# Nanobody substitutions at the surface of a bacterial putative pre-16S rRNA nuclease

Target, a bacterial putative pre-16S rRNA nuclease: MRALGLDVGARRIGVALGDLEHGIAMPHGVVERAGIAQDVLAVRKLASELDATVVVVGRPLELDGRVGHRARRVQAFADALAEDAGDDLSVEAWDERFSTHAAERTLLAADVSRSRRKRTVDALAAQHILQGWIDAQRRRQQP

Starting binder, a nanobody (VHH): EVQLVESGGGVVQPGGSLRLSCVASRIIFGNSVMAWYRQTPGNQRDWLATISSRGNTMYADSVKGRFTVSRDNAKNTVYLQMNSLRPEDTALYYCRDNLLDYWGQGTLVTVSS

Backbone model:
């Protein structure tokens, strides 16, 4: 079973692709934002092309657990994607506070040097989100 | 600016093999995420394989077990080894830098009986 991981930003959506059977996630690419409706269609097209049946959306929370401005924008996108999803695509939120990758993602984002590296950081952030979710799913399946 | 040049395409019998190469010019290849796609006339490009900067790979089900993606960072090159080729593998094959969204011009593979 393949899944997409999304790091939803203001300008770009980082995309990761993962395989639950093999337990790995890897960066895939970036979608340039063009508006919620167009972005939902772009993500659905990617899911179909990559044969993914789950979309995992990272929920960025403040260190104190409060919902900030970024989290509100992400929630609007996740809601729109979930409303448009058919029976063969599920949308799941992943809380980044409980992932060891959250601290690494924050440091990685702070280390953004130039436009060239921003797209790399976005896709790596998505990969960390999806890997955390995959690891959690596989732990639930173990006796 | 990134330039991607594919090579190694050609005509091959069913059951045969080809190795495609994609050379990337003047980029920091060690941070790249590279992918192979193919396209037949009138259709969208189909994803085949991805290789991360750390060498992790993932494959489309249609090519898993037959195709192998690899990279040589010293040569800024990604390879696609294609074995057990079938007539339906006939297509224009592209490499892509997924993170920068750059595509090569493509190399044609024809599998004919």
């Amino acid at each position: 079973m393949r899944a997409l991981g999304l790091d939803v930003g203001a300008r770009r959506i980082g995309v990761a692709l993962g395989d639950l059977e093999h337990g790995i996630a890897m960066p895939h690419g970036v979608v340039e934002r063009a508006g919620i409706a167009q972005d939902v269609l772009a993500v659905r097209k990617l899911a179909s092309e990559l044969d993914a049946t789950v979309v995992v959306v990272g929920r960025p929370l403040e260190l104190d657990g409060r919902v900030g401005h970024r989290a509100r924008r992400v929630q609007a996108f996740a809601d729109a994607l979930a409303e448009d999803a058919g029976d063969d695509l599920s949308v799941e939120a992943w809380d980044e506070r409980f992932s060891t990758h959250a601290a690494e993602r924050t440091l990685l984002a702070a280390d953004v040097s130039r436009s060239r590296r921003k797209r790399t950081v976005d896709a790596l952030a998505a990969q960390h989100i999806l890997q955390g979710w995959i690891d959690a799913q596989r732990r639930r399946q173990q006796p | 600016e990134v330039q991607l040049v594919e090579s190694g395409g050609g005509v091959v019998q069913p059951g045969g093999s080809l190795r495609l190469s994609c050379v990337a010019s003047r980029i920091i290849f060690g941070n790249s995420v590279m992918a192979w796609y193919r396209q037949t006339p009138g259709n969208q490009r189909d994803w085949l394989a991805t290789i991360s900067s750390r060498g992790n790979t993932m494959y489309a089900d249609s090519v898993k077990g037959r195709f192998t993606v690899s990279r040589d960072n010293a040569k800024n090159t990604v390879y696609l080894q294609m074995n057990s080729l079938r007539p339906e593998d006939t297509a224009l094959y592209y490499c892509r830098d997924n993170l920068l969204d750059y595509w090569g011009q493509g190399t044609l593979v024809t599998v004919s009986s």

The site on the target comprised strands carrying R2, L17–D19, I24 and M26–G29, flanked by helices carrying L50 and R119–L124. Residues are numbered sequentially along each chain rather than by an antibody scheme, and all substitutions were in the binder. Structures and outcomes alike were computed rather than measured, each effect coming from a comparison of predicted interfaces.

In the starting model, binder CDR2 lay against the strands, CDR1 residue V33 rested on target P27, and CDR3 reached from target H28 to R116, R119 and T120. In the framework, W47 met target L17 and L50, while D61 formed a salt bridge with target R2.

## CDR2 and CDR3 along the strands and helix

Design 1 combined T57I and M58I in CDR2 and scored below the starting design. T57 had only grazed target M26, whereas M58 had lain across target L17, G18, D19 and M26. Isoleucine kept position 58 hydrophobic but made it branched and less flexible. The complex could not be placed confidently, so neither substitution could be singled out.

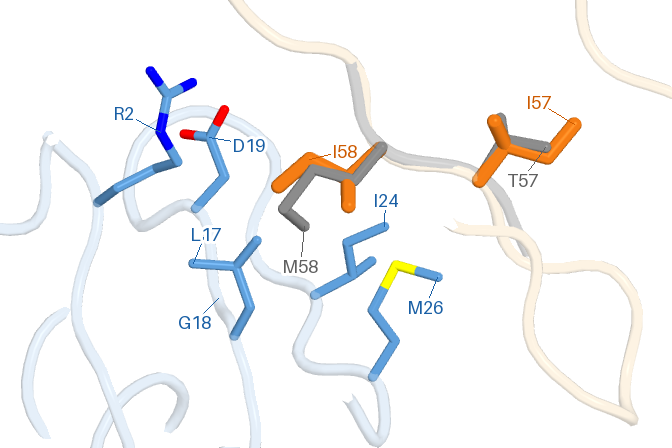
T57I and M58I overlaid on the earlier pose near target L17–D19 and M26, with old side chains gray, new ones orange and target residues blue. Only one of the repeated predictions is pictured each time, with dashes for its possible hydrogen bonds; the text follows the consensus of the predictions, so the two can differ.

With R96G and N98L in CDR3, the modelled interface of design 2 deteriorated. R96 had made little contact with target H28, but N98 had leaned on that residue and hydrogen-bonded to its backbone. No reliable pose emerged. Leucine has no polar side-chain group and glycine loosens a loop, either of which may have contributed.

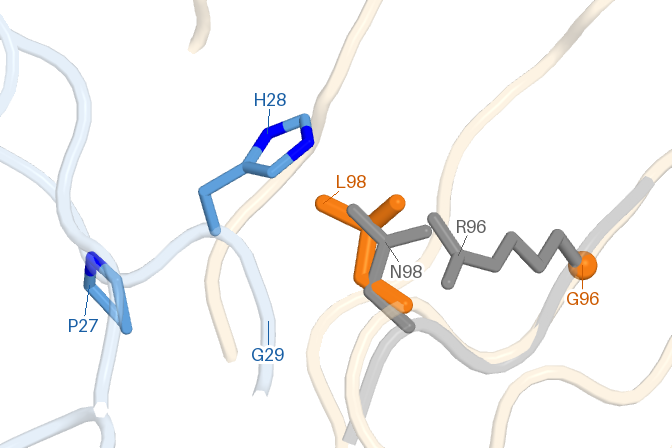
R96G and N98L overlaid on the earlier pose beside target P27, H28 and G29.

Design 3 carried L99W and L100Q, also in CDR3, and its modelled interaction was weaker. L99 had rested on target T120 and used its backbone to hydrogen-bond to target R119, while L100 had lain against target R116. The new placement was uncertain, although the large tryptophan ring may have been hard to accommodate beside the helix.

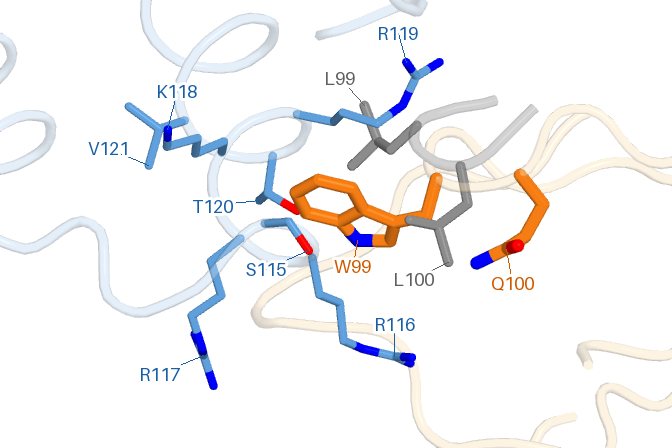
L99W and L100Q overlaid on the earlier pose near target R116, R119 and T120.

S52Y in CDR2 and D101W in CDR3 put design 4 below the starting design. S52 had just brushed target M26, and D101 had done the same at target R119. Both replacements were much bulkier, and tryptophan removed a negative charge near an arginine, but no dependable pose was available to test either explanation.

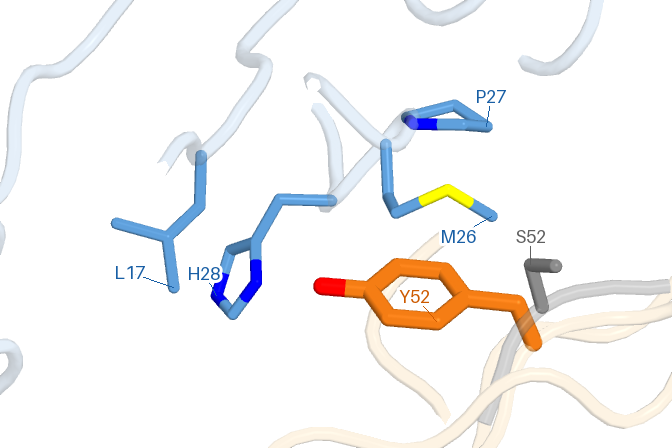
S52Y near target L17, M26, P27 and H28.

The modelled interface also deteriorated in design 5, which paired T50R in CDR2 with D101G. T50 had sat against target M26, where a long, charged arginine was plausibly a poor match. Glycine again removed the acid near target R119. The binding geometry was left unresolved.

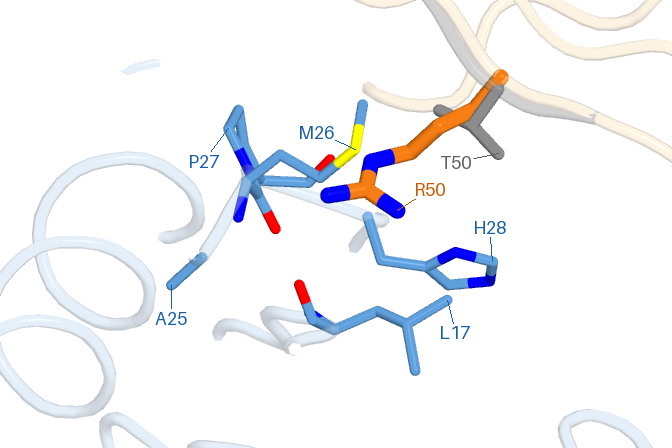
T50R overlaid on the earlier pose near target L17 and M26–H28.

Design 6, with M58I and N98S, scored below the starting design and had no convincing pose. It altered both the hydrophobic contact over target L17–D19 and M26 and the hydrogen bond to the backbone of target H28. Serine is polar but may have been too short to stand in for asparagine.

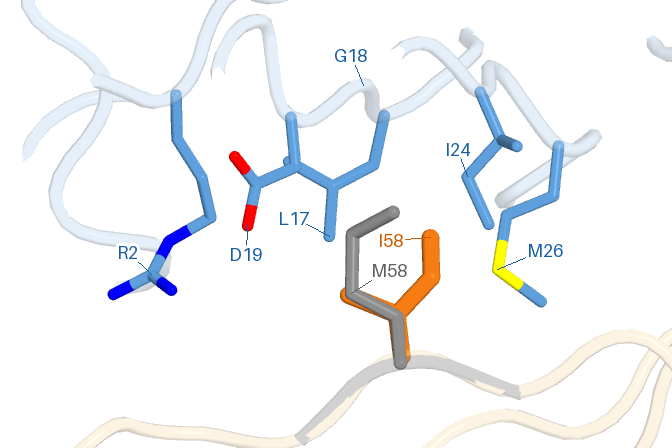
M58I overlaid on the earlier pose near target R2, L17–D19, I24 and M26.

Y59E in CDR2 and L99R in CDR3 weakened the modelled interaction in design 7. Y59 had been at the edge of contact with target R2, which glutamate might have complemented. However, arginine replaced the leucine on target T120, bringing positive charge toward an already basic helix. Repulsion was possible, but the pose was too uncertain to show it.

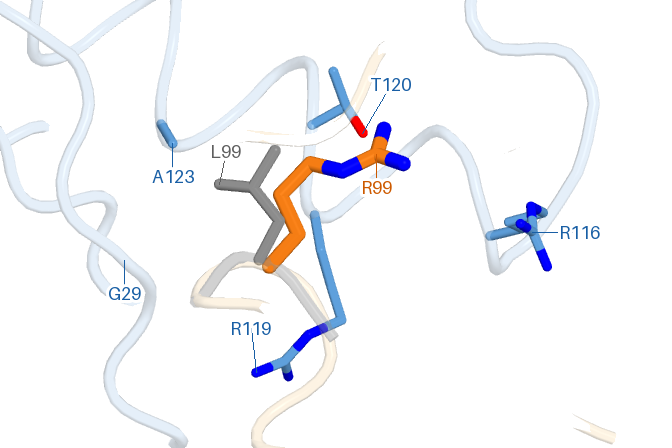
L99R overlaid on the earlier pose near target R116, R119, T120 and A123.

## CDR1 and the margins of the interface

Design 8 introduced N31Q in CDR1 with S52F, and it scored below the starting design. The original residues had made only glancing contact with target T120 and M26, respectively. The variant was not confidently positioned. Together with design 4, it suggested that an aromatic ring might not fit at position 52, though neither design tested this alone.

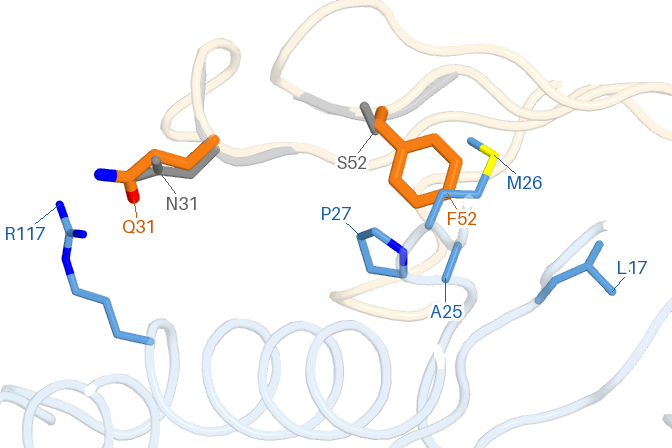
N31Q and S52F overlaid on the earlier pose, with target L17, M26, P27 and R117.

In design 9, L100F and D101S gave a weaker modelled interaction. Phenylalanine enlarged the hydrophobic residue that had met target R116, and serine removed the acid near target R119. No trustworthy pose was obtained, and loss of that charge was a feature shared with designs 4 and 5.

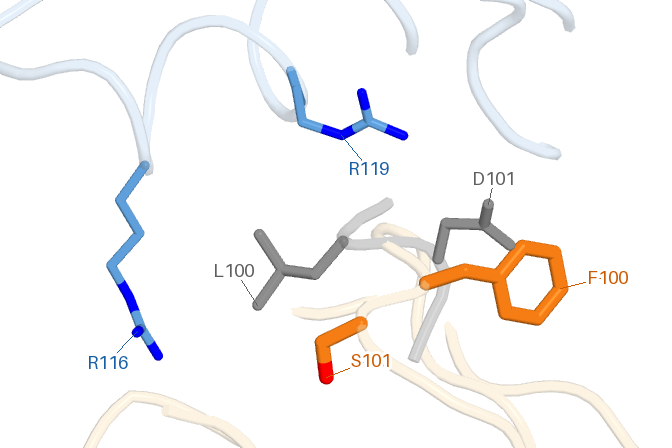
L100F and D101S overlaid on the earlier pose beside target R116 and R119.

I27A in CDR1 and R96L in CDR3 caused the modelled interface to deteriorate in design 10. Binder I27 had no persistent contact with the target, and R96 had only skimmed target H28. These sparse contacts did not explain the result, and the variant lacked a reliable pose.

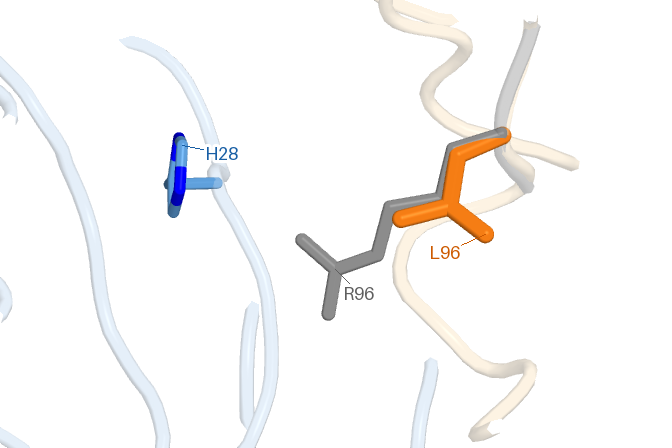
R96L overlaid on the earlier pose beside target H28.

Design 11 combined F29D in CDR1 with T57I and scored far above the starting design. Binder F29 had made no consistent contact, D29 only grazed target V112, and position 57 remained marginal to target M26. The gains appeared elsewhere: binder V33 and T50 now lay against target H28, and T50 hydrogen-bonded to it. The effect therefore seemed indirect, perhaps through loop positioning, and could not be assigned to either substitution. Both were carried forward.

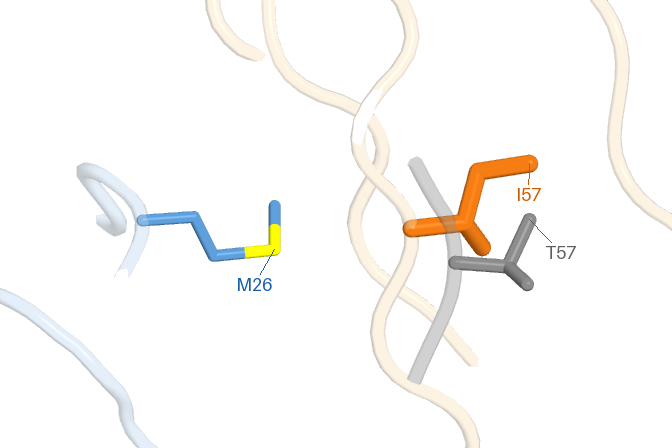
T57I beside target M26.

## The contacts around target M26–G29

T50V and I57V made the modelled interaction of design 12 much weaker than that of the best design so far, design 11. Valine resembles threonine in shape but lacks its hydroxyl, and V50 kept the contact with target M26 while losing both the packing and the hydrogen bond at target H28. V57 still only brushed target M26. The pose shifted, with binder V33, S52 and N56 losing contacts and binder R96 approaching the like-charged target R119. The missing hydroxyl was a plausible cause, but it was not isolated.

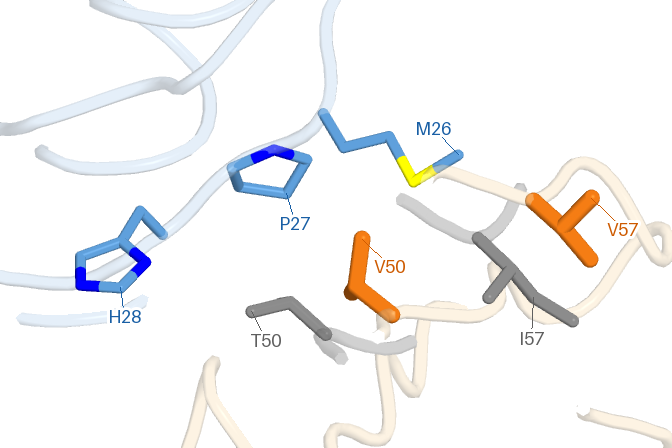
T50V and I57V beside target M26, P27 and H28.

Design 13 paired I57V with L99F and fell far below design 11. L99 had been nestled against target G29, R119 and T120, where a rigid aromatic ring may have fitted poorly. No firm pose was found, and shortening the residue at position 57 could also have mattered.

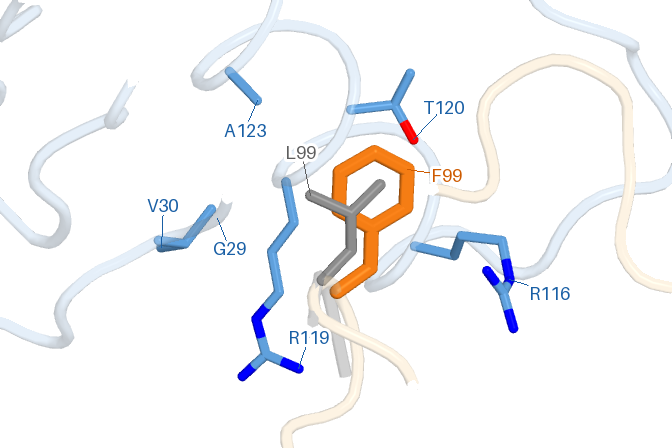
L99F overlaid on the earlier pose near target G29, R119, T120 and A123.

With R54I in CDR2 and L99F, the modelled interface of design 14 deteriorated sharply. R54 had lain against target E104, and isoleucine removed a positive charge from beside that acid. The pose was again indeterminate. The recurrence of L99F in two large losses implicated it, although it always had a companion substitution.

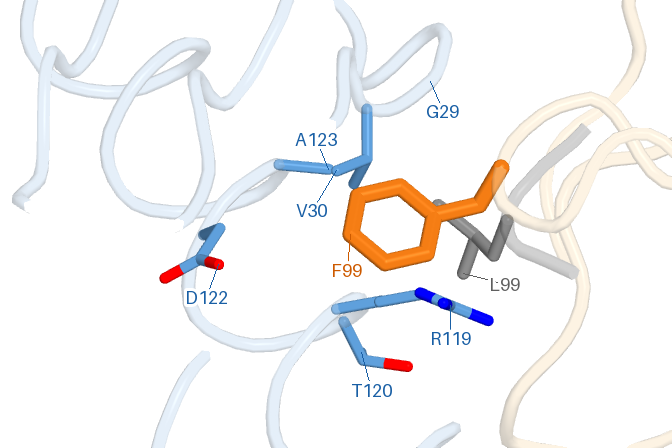
L99F overlaid on the earlier pose near target G29, R119, T120 and D122.

## CDR2 on the strands and position 100 at the helix

Design 15, carrying S52N and L100Q, scored above design 11. Position 52 moved from target P27 to M26, and Q100 made a backbone hydrogen bond to target R116 in place of the leucine's packing. In the shifted pose, binder V33, W47 and N56 gained contacts with target M26, R2 and I24, respectively. Binder N31 left target V112, while the V33 contact and T50 hydrogen bond at target H28 disappeared, so that bond was evidently dispensable here. Broader coverage of the strands may have compensated, and this became the best design so far.

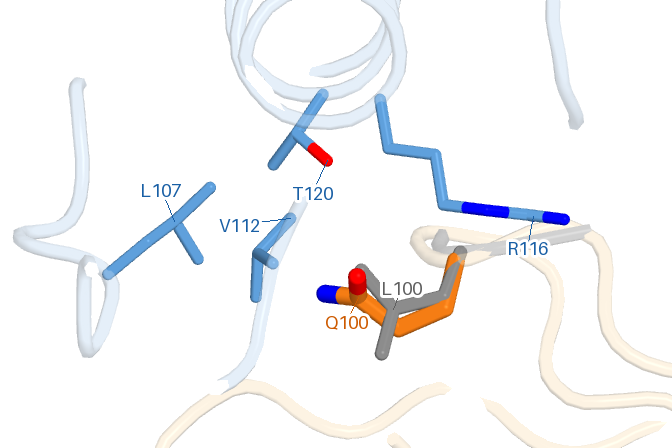
L100Q near target L107, V112, R116 and T120, with the earlier binder overlaid on the new pose.

M58I and Q100F improved the modelled interface further in design 16. I58 kept the methionine's contacts with target L17–D19 and M26 and added target R2 and I24. F100 gave up the hydrogen bond to target R116 and settled against target T120. Better nonpolar packing at either position could have accounted for the gain, and both were retained. These residues had appeared in the lower-scoring designs 1, 6 and 9, suggesting that their value depended on the surrounding sequence and pose.

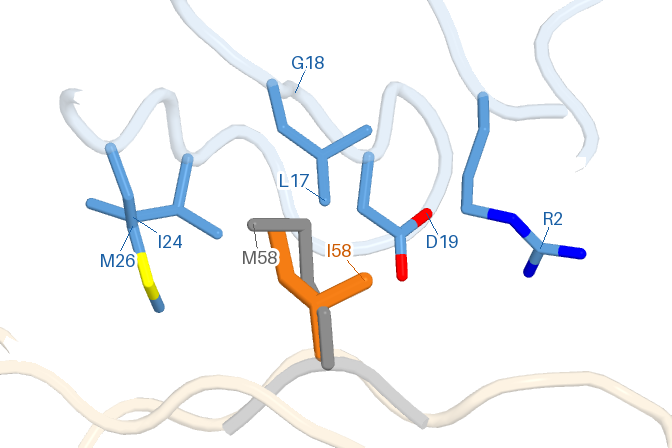
M58I against target R2, L17–D19, I24 and M26.

Design 17 introduced I58M and F100Y, and its modelled interaction was much weaker than that of design 16. M58 lost the contact with target R2. Y100 hydrogen-bonded to target R116 and T120 and lay against target R116 and R119, but the pose shifted. Binder V33 moved from target M26 to H28, and R96 lost its hydrogen bond to the backbone of target H28, while N98 switched its backbone partner from target P27 to H28. The tyrosine's new bonds apparently did not offset this rearrangement and the return of methionine.

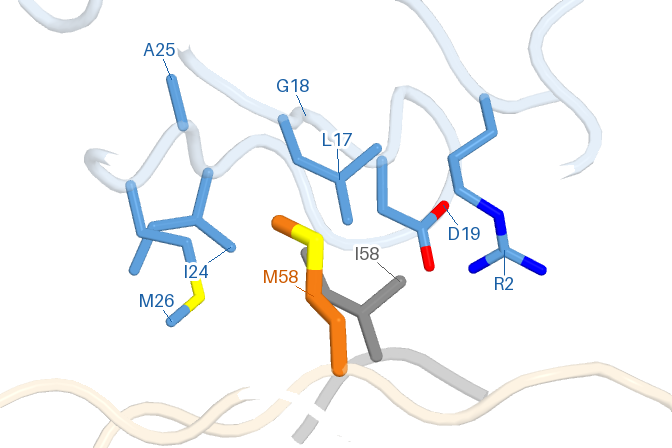
I58M against target R2, L17–D19 and I24–M26.

## The overall interface

Design 16 was the best overall. It carried F29D, S52N, T57I, M58I and L100F, scored far above the start and had a confidently predicted interface.

Final binder: EVQLVESGGGVVQPGGSLRLSCVASRIIDGNSVMAWYRQTPGNQRDWLATINSRGNIIYADSVKGRFTVSRDNAKNTVYLQMNSLRPEDTALYYCRDNLFDYWGQGTLVTVSS

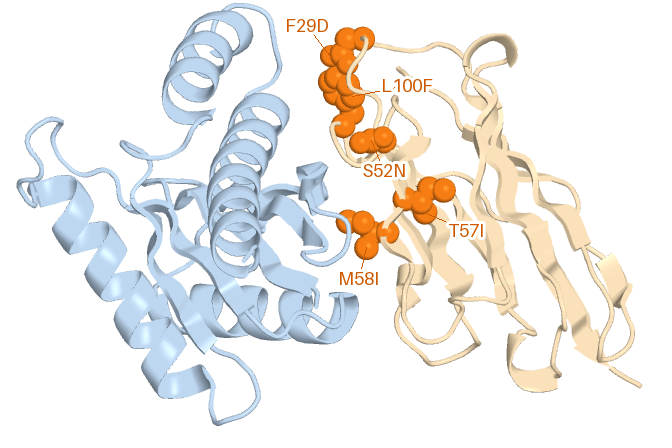
The final complex, with the target pale blue, the binder pale orange and the side chains that differ from the start as orange spheres.

The predictions favored broad, largely hydrophobic coverage of the target's strands. Binder I58 spanned target R2, L17–D19, I24 and M26, and W47 met target R2, L17 and L50. Compact residues at binder positions 33, 50 and 52 surrounded target M26, with N56 on target I24. Binder D29 and I57 were favored as a pair despite little direct contact.

Polar groups anchored this surface. Binder R96 and N98 hydrogen-bonded to the target backbone at H28 and P27, and the acids D61 and D101 paired with target R2 and R119. Some like charges remained close, including binder R96 near target R119. At the helix, the models favored leucine at binder position 99, against target P27 and L124, and phenylalanine at position 100, against target T120.

On the evidence of paired substitutions, the predictions argued against aromatic residues at binder positions 52 and 99, arginine at 50 or 99, valine at 50 or 57, and replacing R96, N98 or D101. They also disfavored tyrosine at 100 combined with methionine at 58, where added hydrogen bonds came with a poorer modelled fit overall.